Target, an ESAT-6-like protein from Erysipelotrichaceae: MRSIAVEPEQLEASAARIEEHNQDYSRAYAQLFDAVDTMKAGWQGKDNTAFSTQISKFQTDFREMSVLCSQYAEFLRNSAKSYRQMQEDLASQAANLAQ

Starting nanobody: QVQLVESGGGLVQAGGSLTLSCVASGRTDSLYIMGWFRQAPGKEREFVAAIYLGVDYTNYADSVKGRFTISRDDAKNTVYLQMNSLKPEETAVYYCAAKKDFLGRKRAESYDYWGQGTQVTVSS

Predicted complex (target, then binder):
Amino acid sequence: MRSIAVEPEQLEASAARIEEHNQDYSRAYAQLFDAVDTMKAGWQGKDNTAFSTQISKFQTDFREMSVLCSQYAEFLRNSAKSYRQMQEDLASQAANLAQ
Amino acid sequence: QVQLVESGGGLVQAGGSLTLSCVASGRTDSLYIMGWFRQAPGKEREFVAAIYLGVDYTNYADSVKGRFTISRDDAKNTVYLQMNSLKPEETAVYYCAAKKDFLGRKRAESYDYWGQGTQVTVSS
Repeated sequence: MRSIAVEPEQLEASAARIEEHNQDYSRAYAQLFDAVDTMKAGWQGKDNTAFSTQISKFQTDFREMSVLCSQYAEFLRNSAKSYRQMQEDLASQAANLAQ
Repeated sequence: QVQLVESGGGLVQAGGSLTLSCVASGRTDSLYIMGWFRQAPGKEREFVAAIYLGVDYTNYADSVKGRFTISRDDAKNTVYLQMNSLKPEETAVYYCAAKKDFLGRKRAESYDYWGQGTQVTVSS
């Protein structure tokens, strides 16, 4: 019976997929603000100022999510490196015990 | 505060190419958009291109679309403008600009920070 273990390549592939989705997410919110900017051109009066204040709060939240996604992808890449090191250490210990 | 330093301007023949660079320093984590504007003698400053920071989303003036490319290196806080197939009427001072929100990307008045400008001269 073969053991089932997490492959470092699968962690790296997941990190790459997360980065790709993060790029798509970021493009989508940039497009959203582009559309808002176009729509805002037809607004008049002080609603413009109140809207601009609220938009600034939302834009921060969208960027923070993108940063978190990038940090998670980096965590997965670092975990893959740690897992490879553990596999190498266990292989060394097994060789020593076979003596 | 944010400081913007342009480089790469100069003299080039019509049909030639030139790459401008803009390095941002200071509190650059507050920036959402960086862009390029240009001002020919006797004319108003006009929008050329903009890029959303942290995103592959760009805008171009119609007059430069297909010939100019804006790009970024987030690790270096640097934005580039690759200008191909340059025309004599594109002779101007080119300014790097940056803003702290996503709105008004094509309006010079909405930009919070400006560089000193770099001269681009396109000879016939």

The site lay on helices spanning target residues 23–40 and 52–63, with aromatic Y29 and F33, acidic D34 and D37, and basic R27 and R63. The binder's CDR1 loop met target Q59, T60 and R63, CDR2 lay along target S26 to D34, and CDR3 reached the aromatic and acidic residues. Numbering is sequential along each chain and follows no antibody scheme.

All structures and binding effects here were computed, not measured. Each mutant was built from and compared with the best design so far, called the reference. Mutations always refer to the binder.

## Mutant 1

L to R at position 53, D to G at 101 and R to I at 105 were predicted to destabilize the complex. Binder R105 had formed salt bridges with target D34 and D37, while binder L53 and D101 only grazed target R63 and Q59, respectively. No reliable pose emerged. Isoleucine cannot pair with acids, but the blame could not be assigned to one mutation.

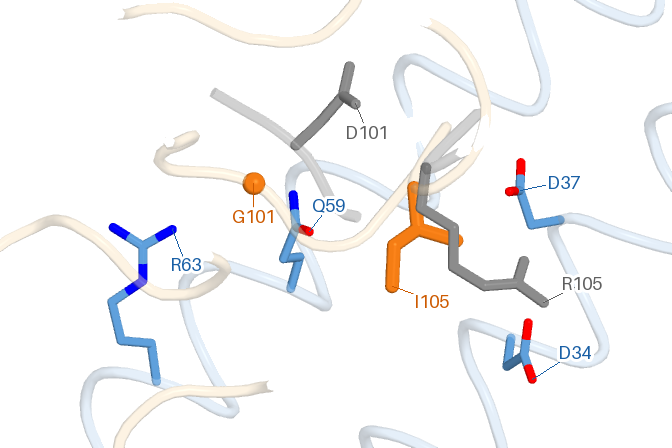
R to I at 105 and D to G at 101, with old side chains gray, new ones orange, and target D34, D37, Q59 and R63 blue. These views use one predicted model apiece and draw its polar contacts as dashes; the description keeps to bonds found in a majority of the models.

## Mutant 2

With V to T at position 55, modelled binding was stronger, and this became the reference. In CDR2, valine had rested against target S26; threonine also reached target Y29 and A30. Similar in size but bearing a hydroxyl, it may have suited this partly polar surface better.

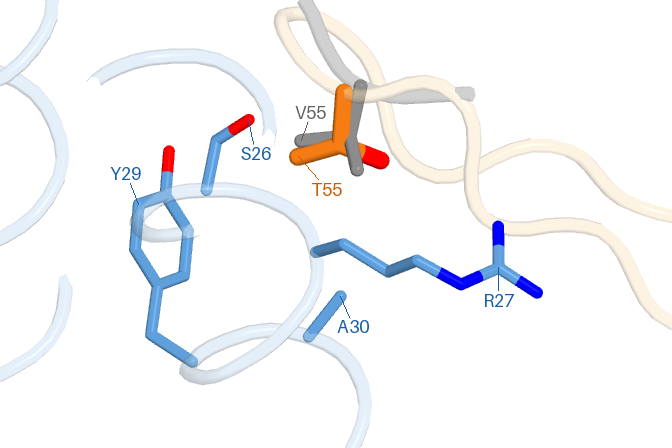
V to T at 55, with target S26, R27, Y29 and A30.

## Mutant 3

For F to Y at position 102 and R to F at 105, the computed binding outlook was strongly negative. Binder F102 had nestled against target Y29, F33 and Q59. The mutant could not be placed reliably. A hydroxyl in that greasy patch, or a ring replacing the charge beside the target's acids, may have been costly.

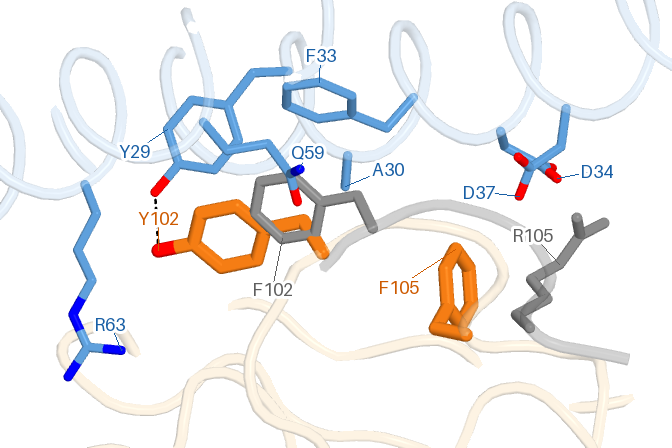
F to Y at 102 and R to F at 105, with target Y29, F33, D34, D37 and Q59.

## Mutant 4

Y to G at position 57 and R to K at 105 were expected to leave the nanobody binding far less tightly. Binder Y57 had covered target R27, A30, Q31 and D34, hydrogen bonding to the last. No trustworthy pose remained. Since lysine kept the positive charge, losing the ring seemed the likelier cause.

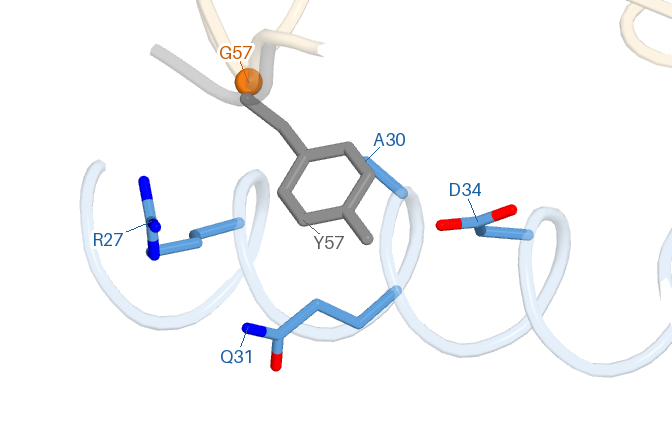
Y to G at 57, overlaid on the reference pose, with target R27, A30, Q31 and D34.

## Mutant 5

As for D to N at position 101 and F to I at 102, the prediction was tighter binding, and both were carried forward. Binder I102 kept phenylalanine's packing against target Y29, F33 and Q59 and its backbone hydrogen bond to Q59, so a ring appeared unnecessary. Binder N101 brushed target S56 as well as Q59.

Elsewhere, binder Y57 lost its packing against target R27, and binder R107 approached the like-charged target K40. These contacts did not explain the gain.

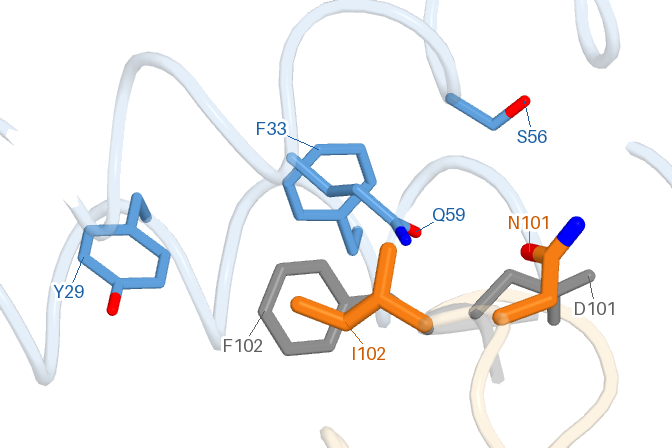
F to I at 102 and D to N at 101, with target Y29, F33, S56 and Q59.

## Mutant 6

N to I at position 59 was predicted to destabilize the complex severely. This CDR2 asparagine had hydrogen bonded to target D34, which an isoleucine side chain cannot do. That loss may have mattered in this background, though there was no dependable pose to inspect.

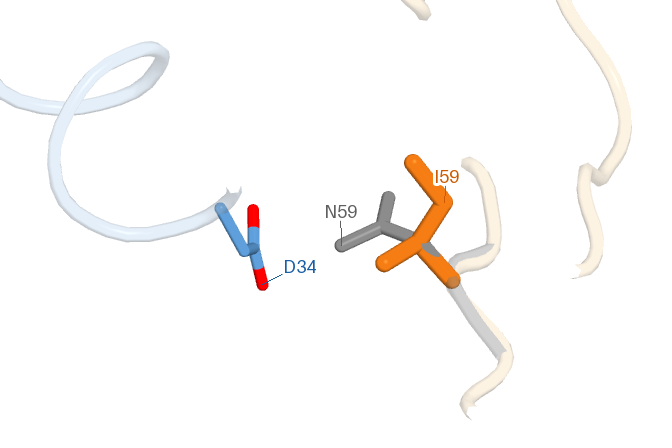
N to I at 59, overlaid on the reference pose, with target D34.

## Mutant 7

With G to N at position 54, K to S at 100 and G to Y at 104, modelled binding was far weaker. Binder Y104 kept the backbone hydrogen bond to target D37, added hydrogen bonds to target K40 and S52, and leaned on that lysine. Binder S100 retained the backbone bond to target Q59, and binder N54 skimmed target R63 as well as S26.

The richer contacts did not account for the loss. Glycine permits unusual backbone angles, so replacing either one may have strained a loop.

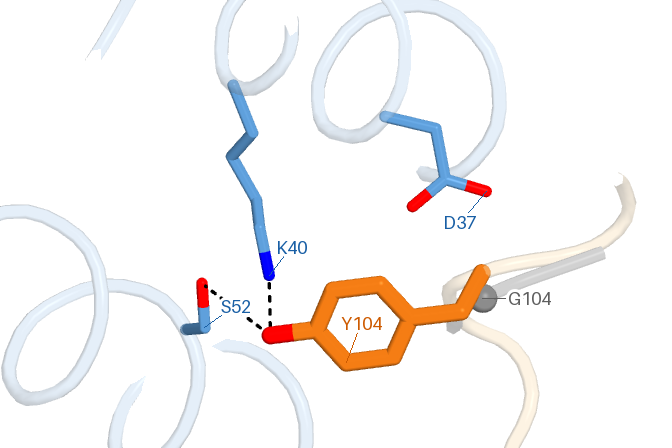
G to Y at 104, with target D37, K40 and S52.

## Mutant 8

For D to N at position 29, N to I at 59 and R to A at 105, the computed outlook was positive, and this became the reference. Binder N29 kept the backbone hydrogen bond to target R63. Binder I59 and A105 only grazed target D34 and D37, respectively, giving up the earlier hydrogen bond and salt bridges. Binder Y57 regained its packing against target R27.

The salt bridges thus appeared dispensable, although the contacts left the gain largely unexplained. The same isoleucine had fared badly alone, a reminder that a mutation's effect can depend on its companions.

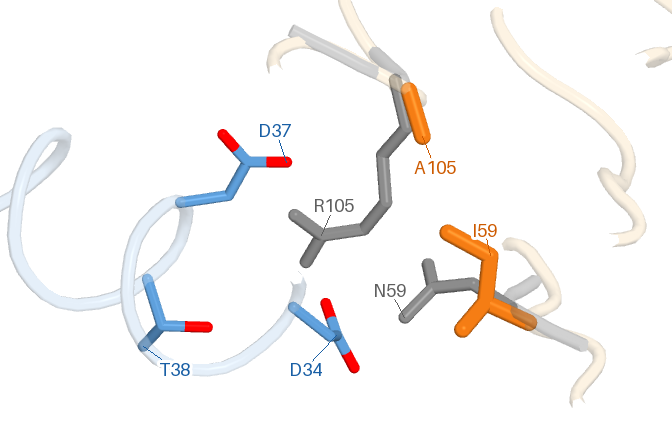
R to A at 105 and N to I at 59, with target D34, D37 and T38.

## Mutant 9

N to Q at position 101 and I to L at 102 were expected to leave binding about as tight, so the reference stood. Binder L102 kept isoleucine's contacts, suggesting that either aliphatic shape fitted, while binder Q101 brushed only target Q59. Binder A105 gained a backbone hydrogen bond to target D37, binder L53 lost one to target R63, and binder L103 lost packing against target D37 and S56.

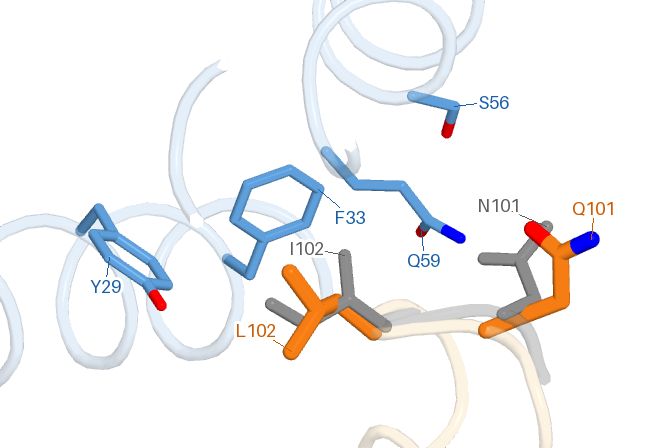
I to L at 102 and N to Q at 101, with target Y29, F33, S56 and Q59.

## Mutant 10

As for I to H at position 59, L to T at 103 and G to R at 104, the prediction was much looser binding. Binder L103 had sat among target F33, V36, D37, S52 and S56, whereas binder I59 made little contact. No credible pose was found. Threonine may have underfilled leucine's space, or arginine may have disturbed the backbone bond from binder position 104 to target D37.

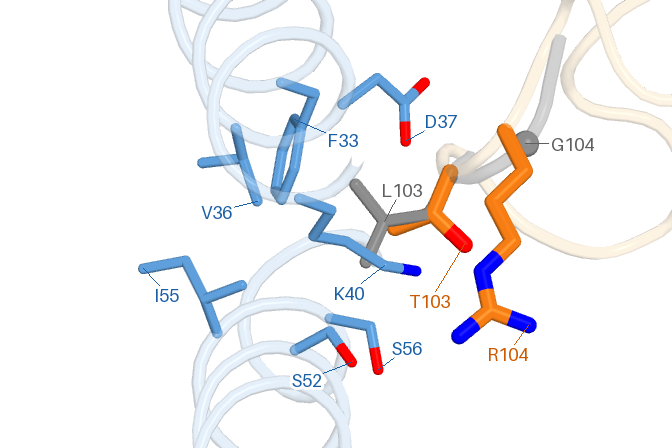
L to T at 103 and G to R at 104, overlaid on the reference pose, with target F33, V36, D37 and K40.

## Mutant 11

L to Y at position 53 and L to F at 103 were predicted to destabilize the complex greatly. Binder F103 reached target K40 and I55 but left target S52, and binder R107 gained a salt bridge with target D37. However, backbone hydrogen bonds from binder 53 to target R63 and from binder K100 to target Q59 disappeared. The larger rings may have pushed the loops out of position.

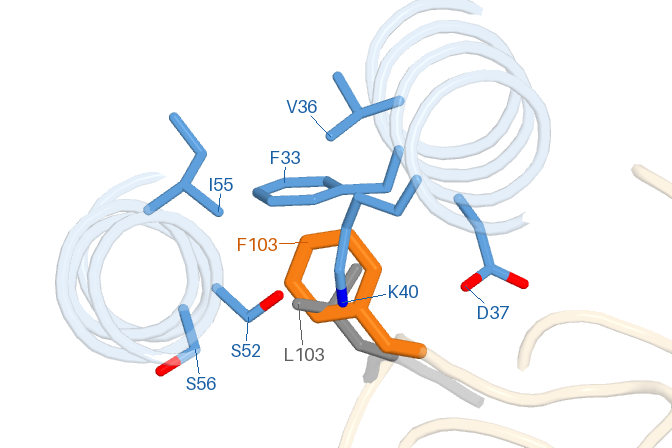
L to F at 103, with target F33, V36, K40, S52 and I55.

## Mutant 12

With G to L at position 54 and I to V at 59, modelled binding was far weaker. The original residues had only skimmed target S26 and D34, respectively, and the mutant had no reliable placement. Adding bulk at glycine was chemically the more drastic change, but this pair could not separate the effects.

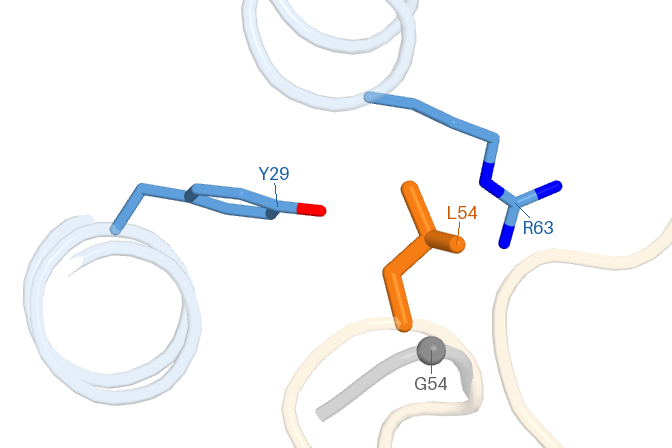
G to L at 54, overlaid on the reference pose, with target Y29 and R63.

## Mutant 13

Y to V at position 57 was expected to leave the nanobody binding far less tightly. No convincing pose emerged. Valine was probably too short to span target R27, A30, Q31 and D34, and it lacked tyrosine's hydrogen-bonding hydroxyl. This single mutation supported the reading of mutant 4.

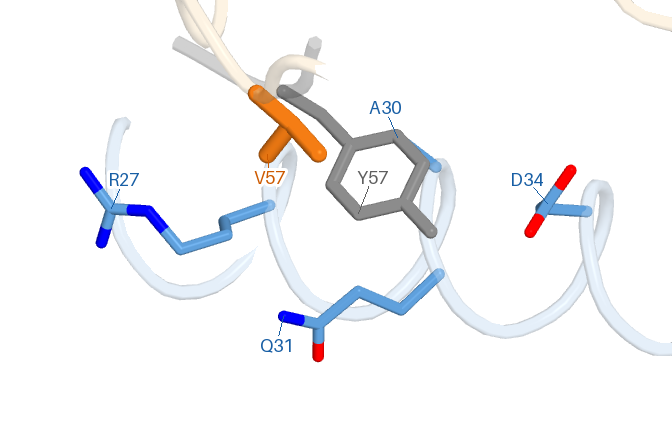
Y to V at 57, with target R27, A30, Q31 and D34.

## Mutant 14

For G to L at position 54 alone, the computed outlook was strongly negative. The binder could not be placed with confidence, so leucine sufficed to reproduce the setback of mutant 12. Glycine's faint contact with target S26 hardly explained this; its small size or backbone freedom probably mattered more.

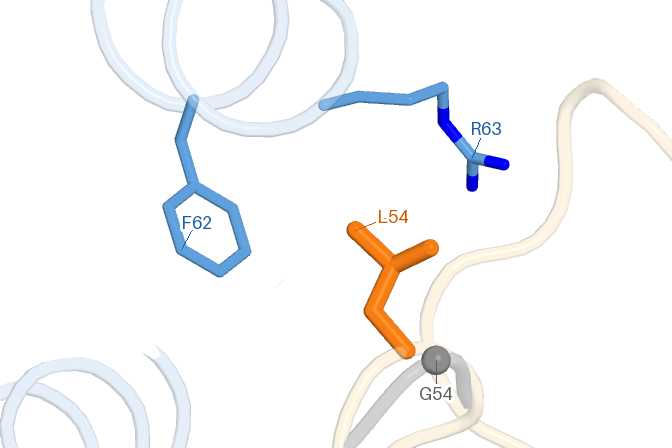
G to L at 54, with target F62 and R63.

## Mutant 15

As for S to G at position 30, Y to H at 52 and D to P at 56, the prediction was much looser binding. Binder S30 had grazed target R63, binder Y52 had rested on target A30, and binder D56 had formed a salt bridge with target R27. The new pose was uncertain. Proline removed the charge and may have distorted CDR2, though the other mutations could also have contributed.

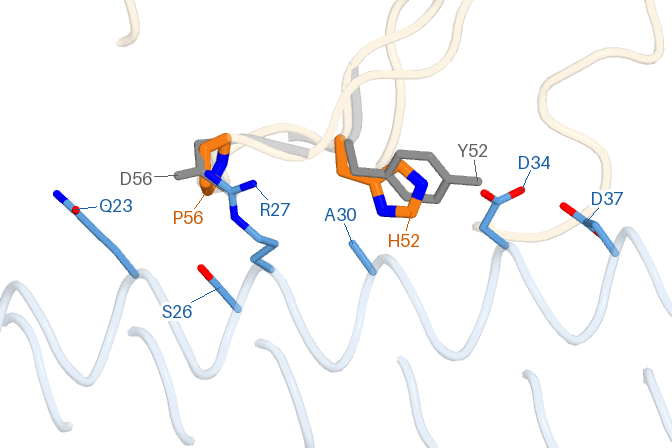
Y to H at 52 and D to P at 56, overlaid on the reference pose, with target S26, R27 and A30.

## Mutant 16

L to R at position 31 was predicted to destabilize the complex sharply. The backbone of this CDR1 leucine had hydrogen bonded to target R63. Another arginine nearby may have brought charge repulsion, but no dependable pose was available to show it.

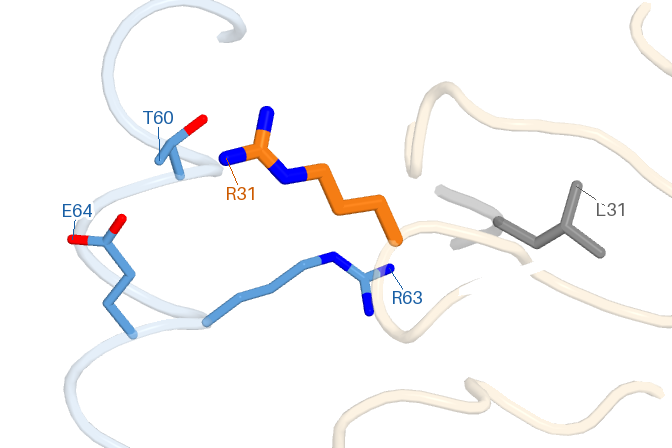
L to R at 31, with target T60, R63 and E64.

## The resulting design

Mutant 8 was the best overall, with far better predicted binding than the start and a moderately confident interface. It carried D to N at 29, V to T at 55, N to I at 59, D to N at 101, F to I at 102 and R to A at 105.

Final sequence: QVQLVESGGGLVQAGGSLTLSCVASGRTNSLYIMGWFRQAPGKEREFVAAIYLGTDYTIYADSVKGRFTISRDDAKNTVYLQMNSLKPEETAVYYCAAKKNILGAKRAESYDYWGQGTQVTVSS

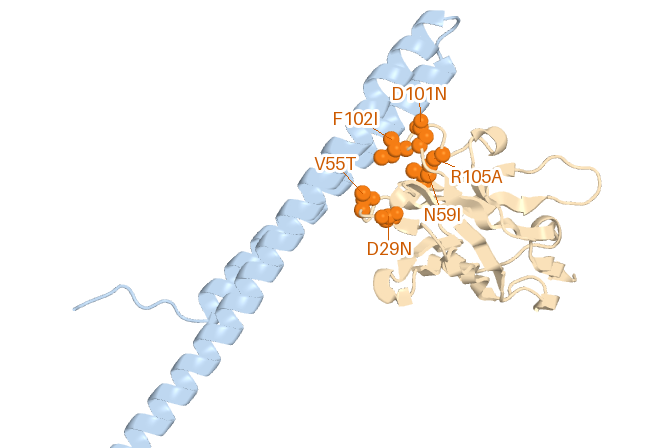
The final complex, with the target pale blue, the binder pale orange, and side chains that differ from the start as orange spheres.

In CDR2, the predictions favored a small polar threonine at 55 against target S26, Y29 and A30, and tyrosine at 57 across target R27 to D34. Binder D56 paired with target R27, though it was never tested alone. In CDR3, they favored medium aliphatic side chains around target F33: isoleucine or leucine at 102, and leucine at 103. Backbone hydrogen bonds to target D37, Q59 and R63 completed the interface, while salt bridges from binder 105 were not required.

The predictions argued against bulk at binder 54, a small residue at 57, arginine at 31, and isoleucine at 59 without its companion mutations. Less directly, they discouraged rings at 53 and 103 and replacing glycine at 104. Overall, they favored compact packing that preserved the loops' backbone bonds over larger side chains that merely added contacts.